# Reading a nanobody interface on a Rap1a domain protein

The nanobody covers a largely helical surface of a Rap1a immunity protein domain-containing protein from an unclassified Mesorhizobium. Acidic, basic and nonpolar side chains lie close together there.

Target sequence: MRASFVSLLFIAMSIGGANADATRDAYEACLDAGFQKFKDLCEPADLVARTVAFECNPQLYDLIRSMPRFETTDKVTLAQKLDKEEEIIAHVLEYRLQHPCRIN

Starting nanobody: EVQLVESGGGVVQPGGSLRLSCAASGFTFAFYDMSWVRQAPGKGPEWVSSIKGSGGKILYADSVKGRFTISRDNSKNTLYLQMNSLRPEDTALYYCARDDLLGGPGTYDVSSQGTLVTVSS

This is the structural model for those sequences.
Amino acid sequence: MRASFVSLLFIAMSIGGANADATRDAYEACLDAGFQKFKDLCEPADLVARTVAFECNPQLYDLIRSMPRFETTDKVTLAQKLDKEEEIIAHVLEYRLQHPCRIN
Amino acid sequence: EVQLVESGGGVVQPGGSLRLSCAASGFTFAFYDMSWVRQAPGKGPEWVSSIKGSGGKILYADSVKGRFTISRDNSKNTLYLQMNSLRPEDTALYYCARDDLLGGPGTYDVSSQGTLVTVSS
């Protein structure tokens, strides 16, 4: 298998600016840290997910700024793809199957 | 270290079925969209199917729609491709790929080495 097409694209687009791999890693780390911080909080999963996503918005904006040049339509579509709120909701709910929030 | 390891390839007759698995490690699997890609002998890579990290959105190439089913089990860090009604033209090296969080079509940042699927009489 050759190196991914993505790696070549990001190298060409990252000259003189933020490293796309580094901004991706920072965003993932922020989301995971937010999940770990709030996972045992027994609030609605969508509220937990929105809080984590909001806390990581600075990292999301850094990631978006590191992306290859694109038209406004492509940027909006890309931001919608990067919106991880749904993934965090699912991750919280999966965690709660093993760690029920309310024990009576 | 980020790794994707696939299994489940083999030789089947036309009309047969196979289930491919892709075990992921070294990253938070649930946060990443995942794809299956195939490469037939002498041809370029062809996208087969994608699934959102949550499992909430699934896309298929027209050539496999209705015959293949992508799924994931985030508790096991595993991606699956159920391939039914296989045809000789499905013969290819199949590999799984992690979609880049940066997005965009065909922007994979990690891929597996691939497992060969041969459909022949």

All structures and outcomes here are computed predictions, plausible but untested by experiment. Numbering runs sequentially along each chain rather than by an antibody scheme.

Initially, the binder's first recognition loop, CDR1, meets target E28, L31, D32 and H91. CDR2 meets target E86 and E87, while CDR3 reaches target R24, L63 and M67. Each variant is built on, and compared with, the best design so far, called the template.

## D100→E and G103→M

What follows from lengthening two CDR3 residues?

Result: The pair is computed to be unfavorable. Binder D100 and G103 only graze target R24 and K81, respectively. The variant cannot be placed reliably, and neither edit can be blamed alone.

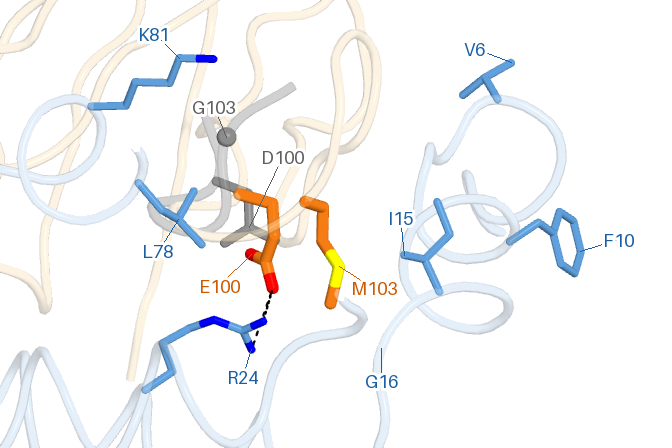
D100→E and G103→M near target R24 and K81, with old side chains gray, new ones orange and target residues blue. These views use one predicted model apiece and draw its polar contacts as dashes; only those that persist from model to model count as bonds in the text.

## S54→R and D100→V

How does arginine in CDR2 fare alongside valine in CDR3?

Result: The variant is inferior by the score. Binder S54 hydrogen-bonds to target E86 and E87, whereas the variant has no dependable pose. Arginine may be too bulky despite its complementary charge, though valine could also contribute.

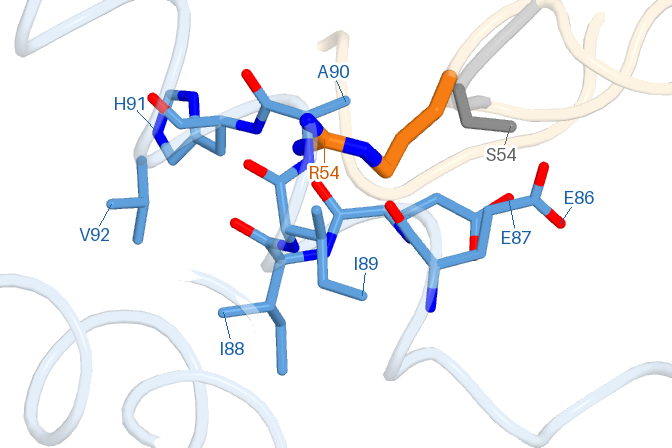
S54→R overlaid on the template's pose, near target E86 and E87.

## T28→H

What does histidine do early in CDR1?

Result: It is computed to be unfavorable. Binder T28 makes side-chain and backbone hydrogen bonds with target E28. With histidine the placement is uncertain, perhaps because the ring cannot reproduce that geometry.

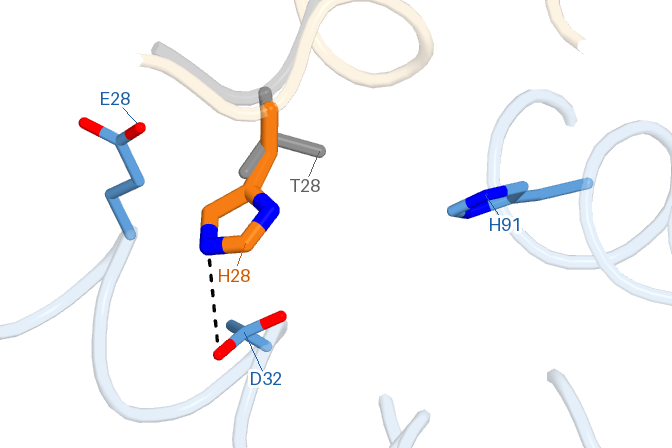
T28→H beside target E28, D32 and H91.

## A30→I

What if a CDR1 alanine grows into isoleucine?

Result: This variant is superior by the score and becomes the template. Binder A30 rests against target H91; isoleucine covers target A90 too, plausibly burying more nonpolar surface. The pose shifts, adding contacts that include a hydrogen bond from binder T28 to target D32. Binder D33 and S54 lose bonds to target K84 and E86, respectively.

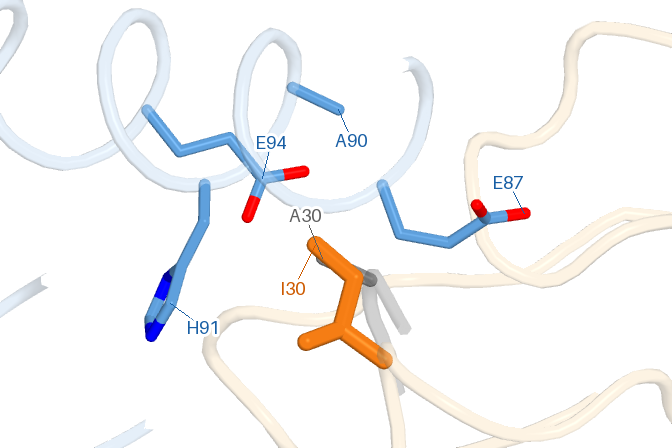
A30→I beside target A90 and H91.

## F31→S

And if the neighboring phenylalanine becomes serine?

Result: The edit is computed to be strongly unfavorable, leaving no trustworthy pose. Binder F31 lies against target E28 and L31, and a small hydroxyl probably cannot replace its broad ring.

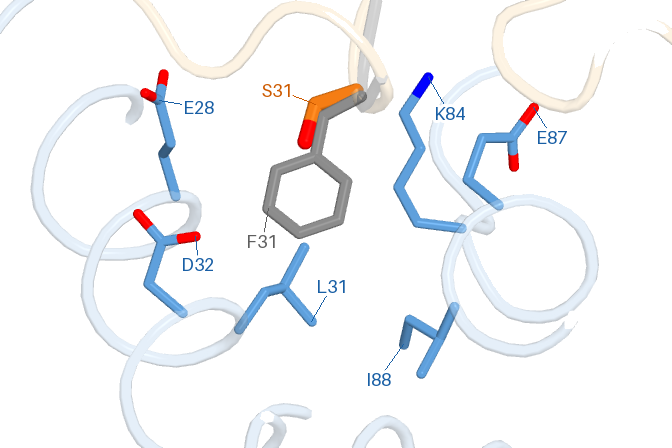
F31→S overlaid on the template's pose, near target E28, L31 and K84.

## D100→N

What comes of neutralizing a CDR3 aspartate?

Result: The edit is computed to be favorable and is kept. Binder D100 has no steady partner, but N100 forms a backbone hydrogen bond with target K81. In the shifted pose, binder D99 forms a salt bridge to that lysine, S54 regains target E86, and T28 loses target D32. Removing one of two adjacent negative charges may help the loop settle.

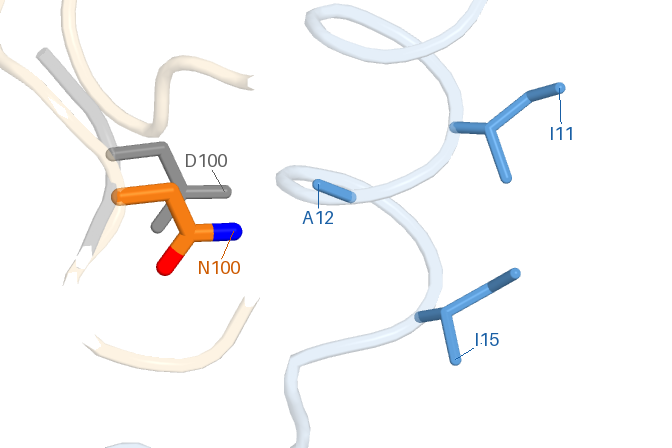
D100→N with target I11, A12 and I15.

## S54→G

What happens when this CDR2 side chain is removed?

Result: By the score, glycine is inferior. Serine's hydrogen bonds and packing with target E86 and E87 give way to faint contact with target E87 and A90, suggesting that the hydroxyl matters.

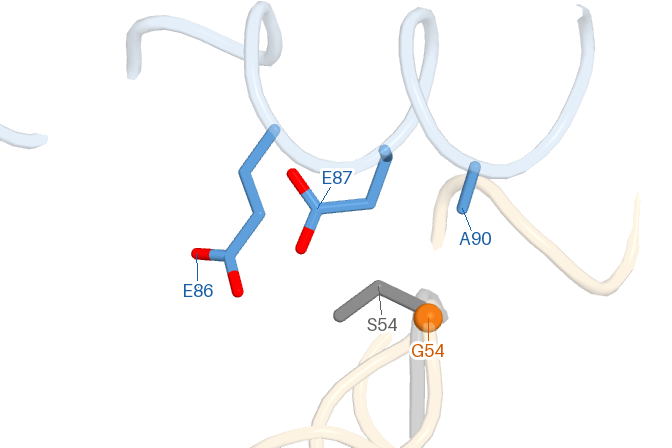
S54→G beside target E86, E87 and A90.

## G56→H

How about adding a side chain farther along CDR2?

Result: Histidine is computed to be unfavorable. Neither residue touches the target steadily, so the effect seems indirect. As the pose moves, binder K52 loses its packing against target E86 and E87 and approaches the like-charged target K84.

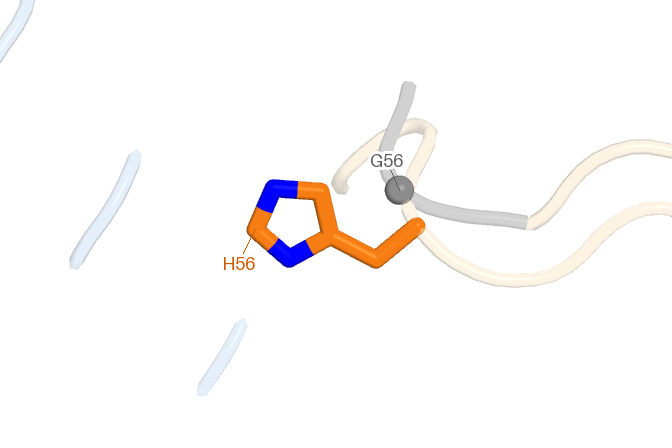
G56→H, with no target residue close enough to draw.

## S54→D and L101→R

What do new charges in CDR2 and CDR3 bring?

Result: The variant is far inferior by the score and lacks a reliable pose. Aspartate would face acidic target E86 and E87, while arginine replaces a leucine lying against target R24 and L82. Either could be repelled.

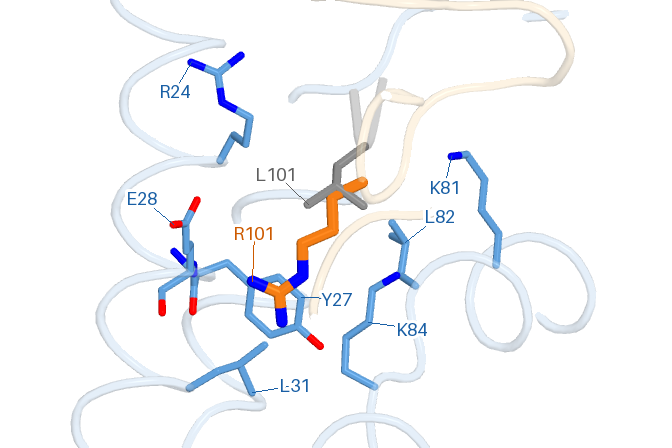
L101→R overlaid on the template's pose, near target R24, K81 and L82.

## L102→F

How does an aromatic ring compare with this CDR3 leucine?

Result: It is inferior by the score. Phenylalanine keeps leucine's contacts with target A20, R24 and L63 and adds M67. However, the pose shifts and binder D99 and N100 lose their bonds to target K81, which may outweigh the added packing.

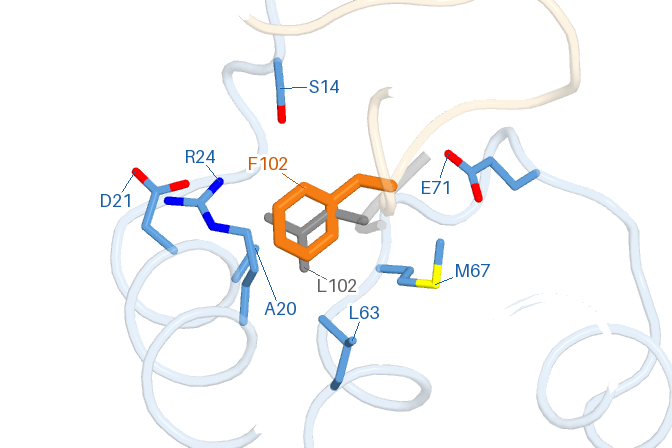
L102→F among target A20, R24, L63 and M67.

## I30→K and G104→V

What if CDR1 takes a lysine and CDR3 a valine?

Result: Together they are computed to be strongly unfavorable, with no settled placement. Binder I30 nestles against target E87, A90 and H91, while G104 only brushes target K81. Losing isoleucine's fit is a plausible cause, but the edits are not separated.

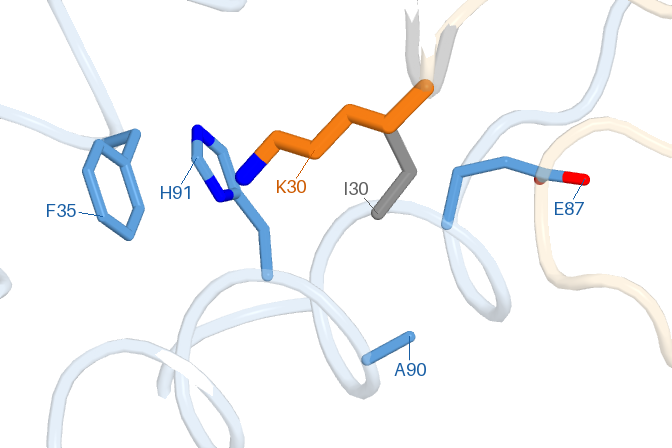
I30→K overlaid on the template's pose, near target E87, A90 and H91.

## I30→H and F31→N

What happens when two adjacent CDR1 residues turn polar?

Result: By the score the variant is far inferior, and its pose is unresolved. In the template, these residues cover a patch including target L31, I88, A90 and H91, which probably suits nonpolar partners better.

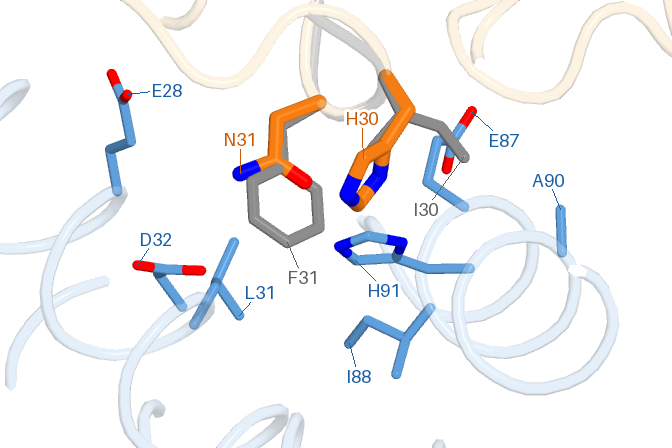
I30→H and F31→N overlaid on the template's pose, near target L31, I88 and H91.

## T28→K and G104→P

How do lysine in CDR1 and proline in CDR3 fare together?

Result: They are computed to be strongly favorable, and both enter the template. Binder K28 keeps threonine's backbone bond and packing with target E28, trading the side-chain hydrogen bond for a salt bridge to target D32. Binder P104, like glycine, makes only glancing contact, but the pose shifts and binder P105 now rests on target K81. Charge pairing and loop stiffening may both help.

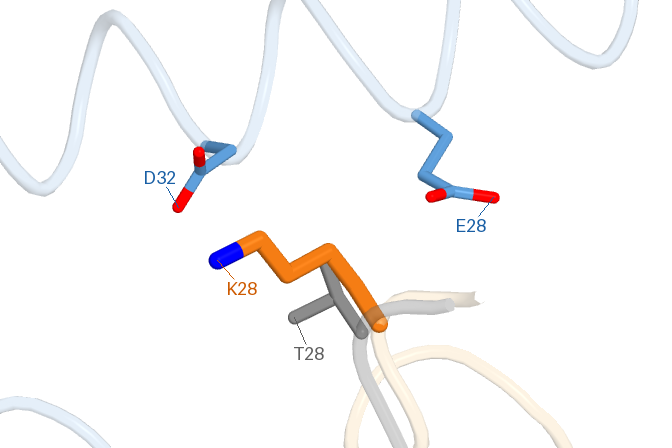
T28→K beside target E28 and D32.

## L102→F in the K28/P104 template

What does phenylalanine do in this setting?

Result: Here it is far inferior by the score. The ring adds target D21 and M67 to leucine's contacts, but binder F31, Y32 and P105 lose packing with target D32, E28 and K81, respectively. Again, a local gain seems to cost contacts elsewhere.

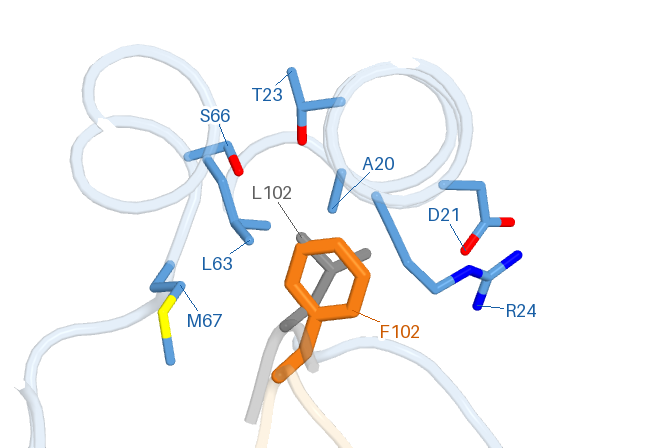
L102→F among target A20, D21, R24, L63 and M67.

## G53→E

What follows when a CDR2 glycine becomes glutamate?

Result: The edit is computed to be strongly unfavorable, and no clear pose emerges. Binder G53 skims target E87, so glutamate may bring both crowding and repulsion.

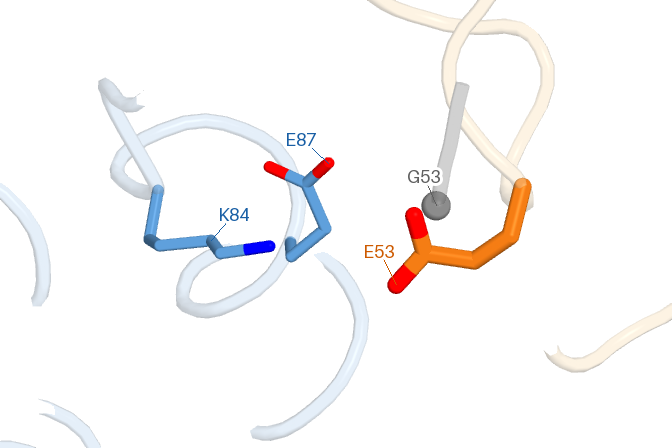
G53→E near target K84 and E87.

## D33→R and L102→N

How does a CDR1 charge reversal combine with asparagine in CDR3?

Result: The combination is far inferior by the score and cannot be positioned with confidence. Binder D33 sits near the like-charged target E87, so arginine looks attractive. But asparagine may forfeit leucine's packing against target A20, R24 and L63, leaving arginine's own effect unknown.

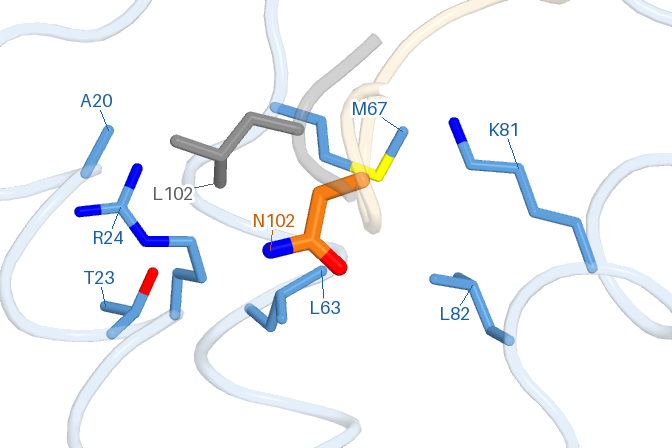
L102→N overlaid on the template's pose, near target A20, R24 and L63.

## P104→Y

What if tyrosine replaces this CDR3 proline?

Result: It is computed to be strongly unfavorable. Proline only grazes target T73 and K81, while tyrosine contacts target P68 and hydrogen-bonds to target E71. Yet the pose moves and binder G103 loses its backbone bond to target K81, suggesting that loop shape matters more.

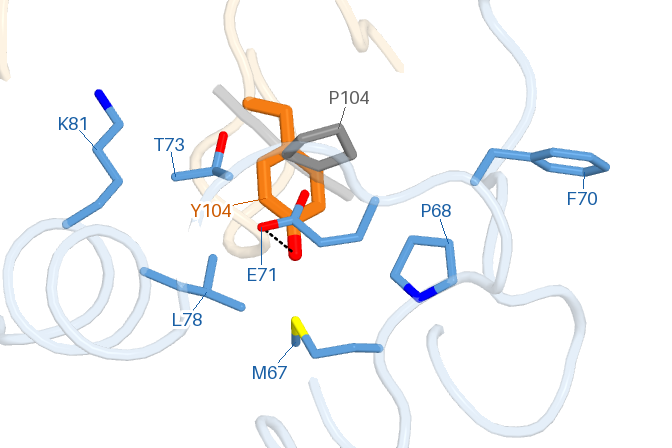
P104→Y near target P68, E71, T73 and K81.

## D109→W

What does tryptophan do at the base of CDR3?

Result: The variant is far inferior by the score. Binder D109 forms a salt bridge with target R24, whereas tryptophan finds no steady partner. In the shifted pose, binder Y32 reaches that arginine, but F31 loses target E87 and G103 loses target K81. The missing charge pair probably contributes.

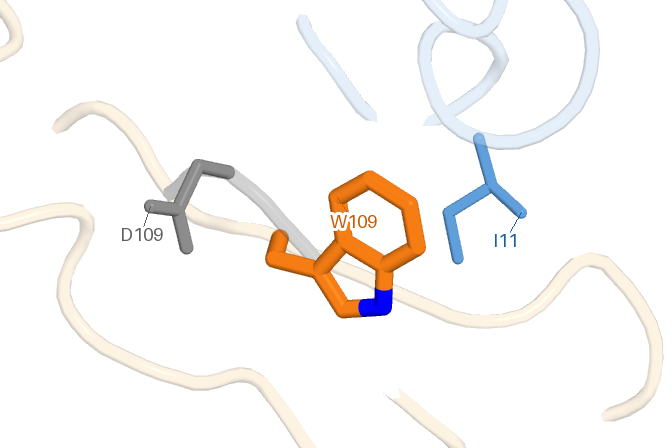
D109→W with target I11, the template overlaid on the variant's pose.

## What this target wants

The best design carries T28→K, A30→I, D100→N and G104→P. It is far superior to the start by the score, and its interface is predicted with confidence.

Final nanobody: EVQLVESGGGVVQPGGSLRLSCAASGFKFIFYDMSWVRQAPGKGPEWVSSIKGSGGKILYADSVKGRFTISRDNSKNTLYLQMNSLRPEDTALYYCARDNLLGPPGTYDVSSQGTLVTVSS

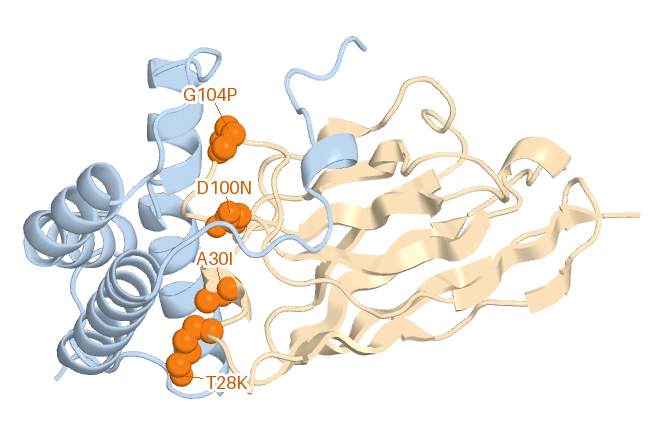
The final complex, with the target pale blue, the binder pale orange and side chains that differ from the start as orange spheres.

In CDR1, the predictions favor nonpolar I30 against target A90 and H91, and aromatic F31 against target L31. They favor binder K28, which pairs with target D32, in combination with P104 in CDR3. In CDR2, they favor keeping G53 and G56, with the small hydroxyl of S54 beside target E86 and binder K52 paired with target E87.

The favored CDR3 has a neutral N100 and holds target K81 through binder D99, P105 and backbone bonds. Its leucines at 101 and 102 supply packing, and its acidic D109 pairs with target R24.

The predictions argue against polar replacements at binder 30 and 31, new acids facing target E86 and E87, and aromatic rings at binder 102 or 104 that gain local contacts while giving up others with target K81.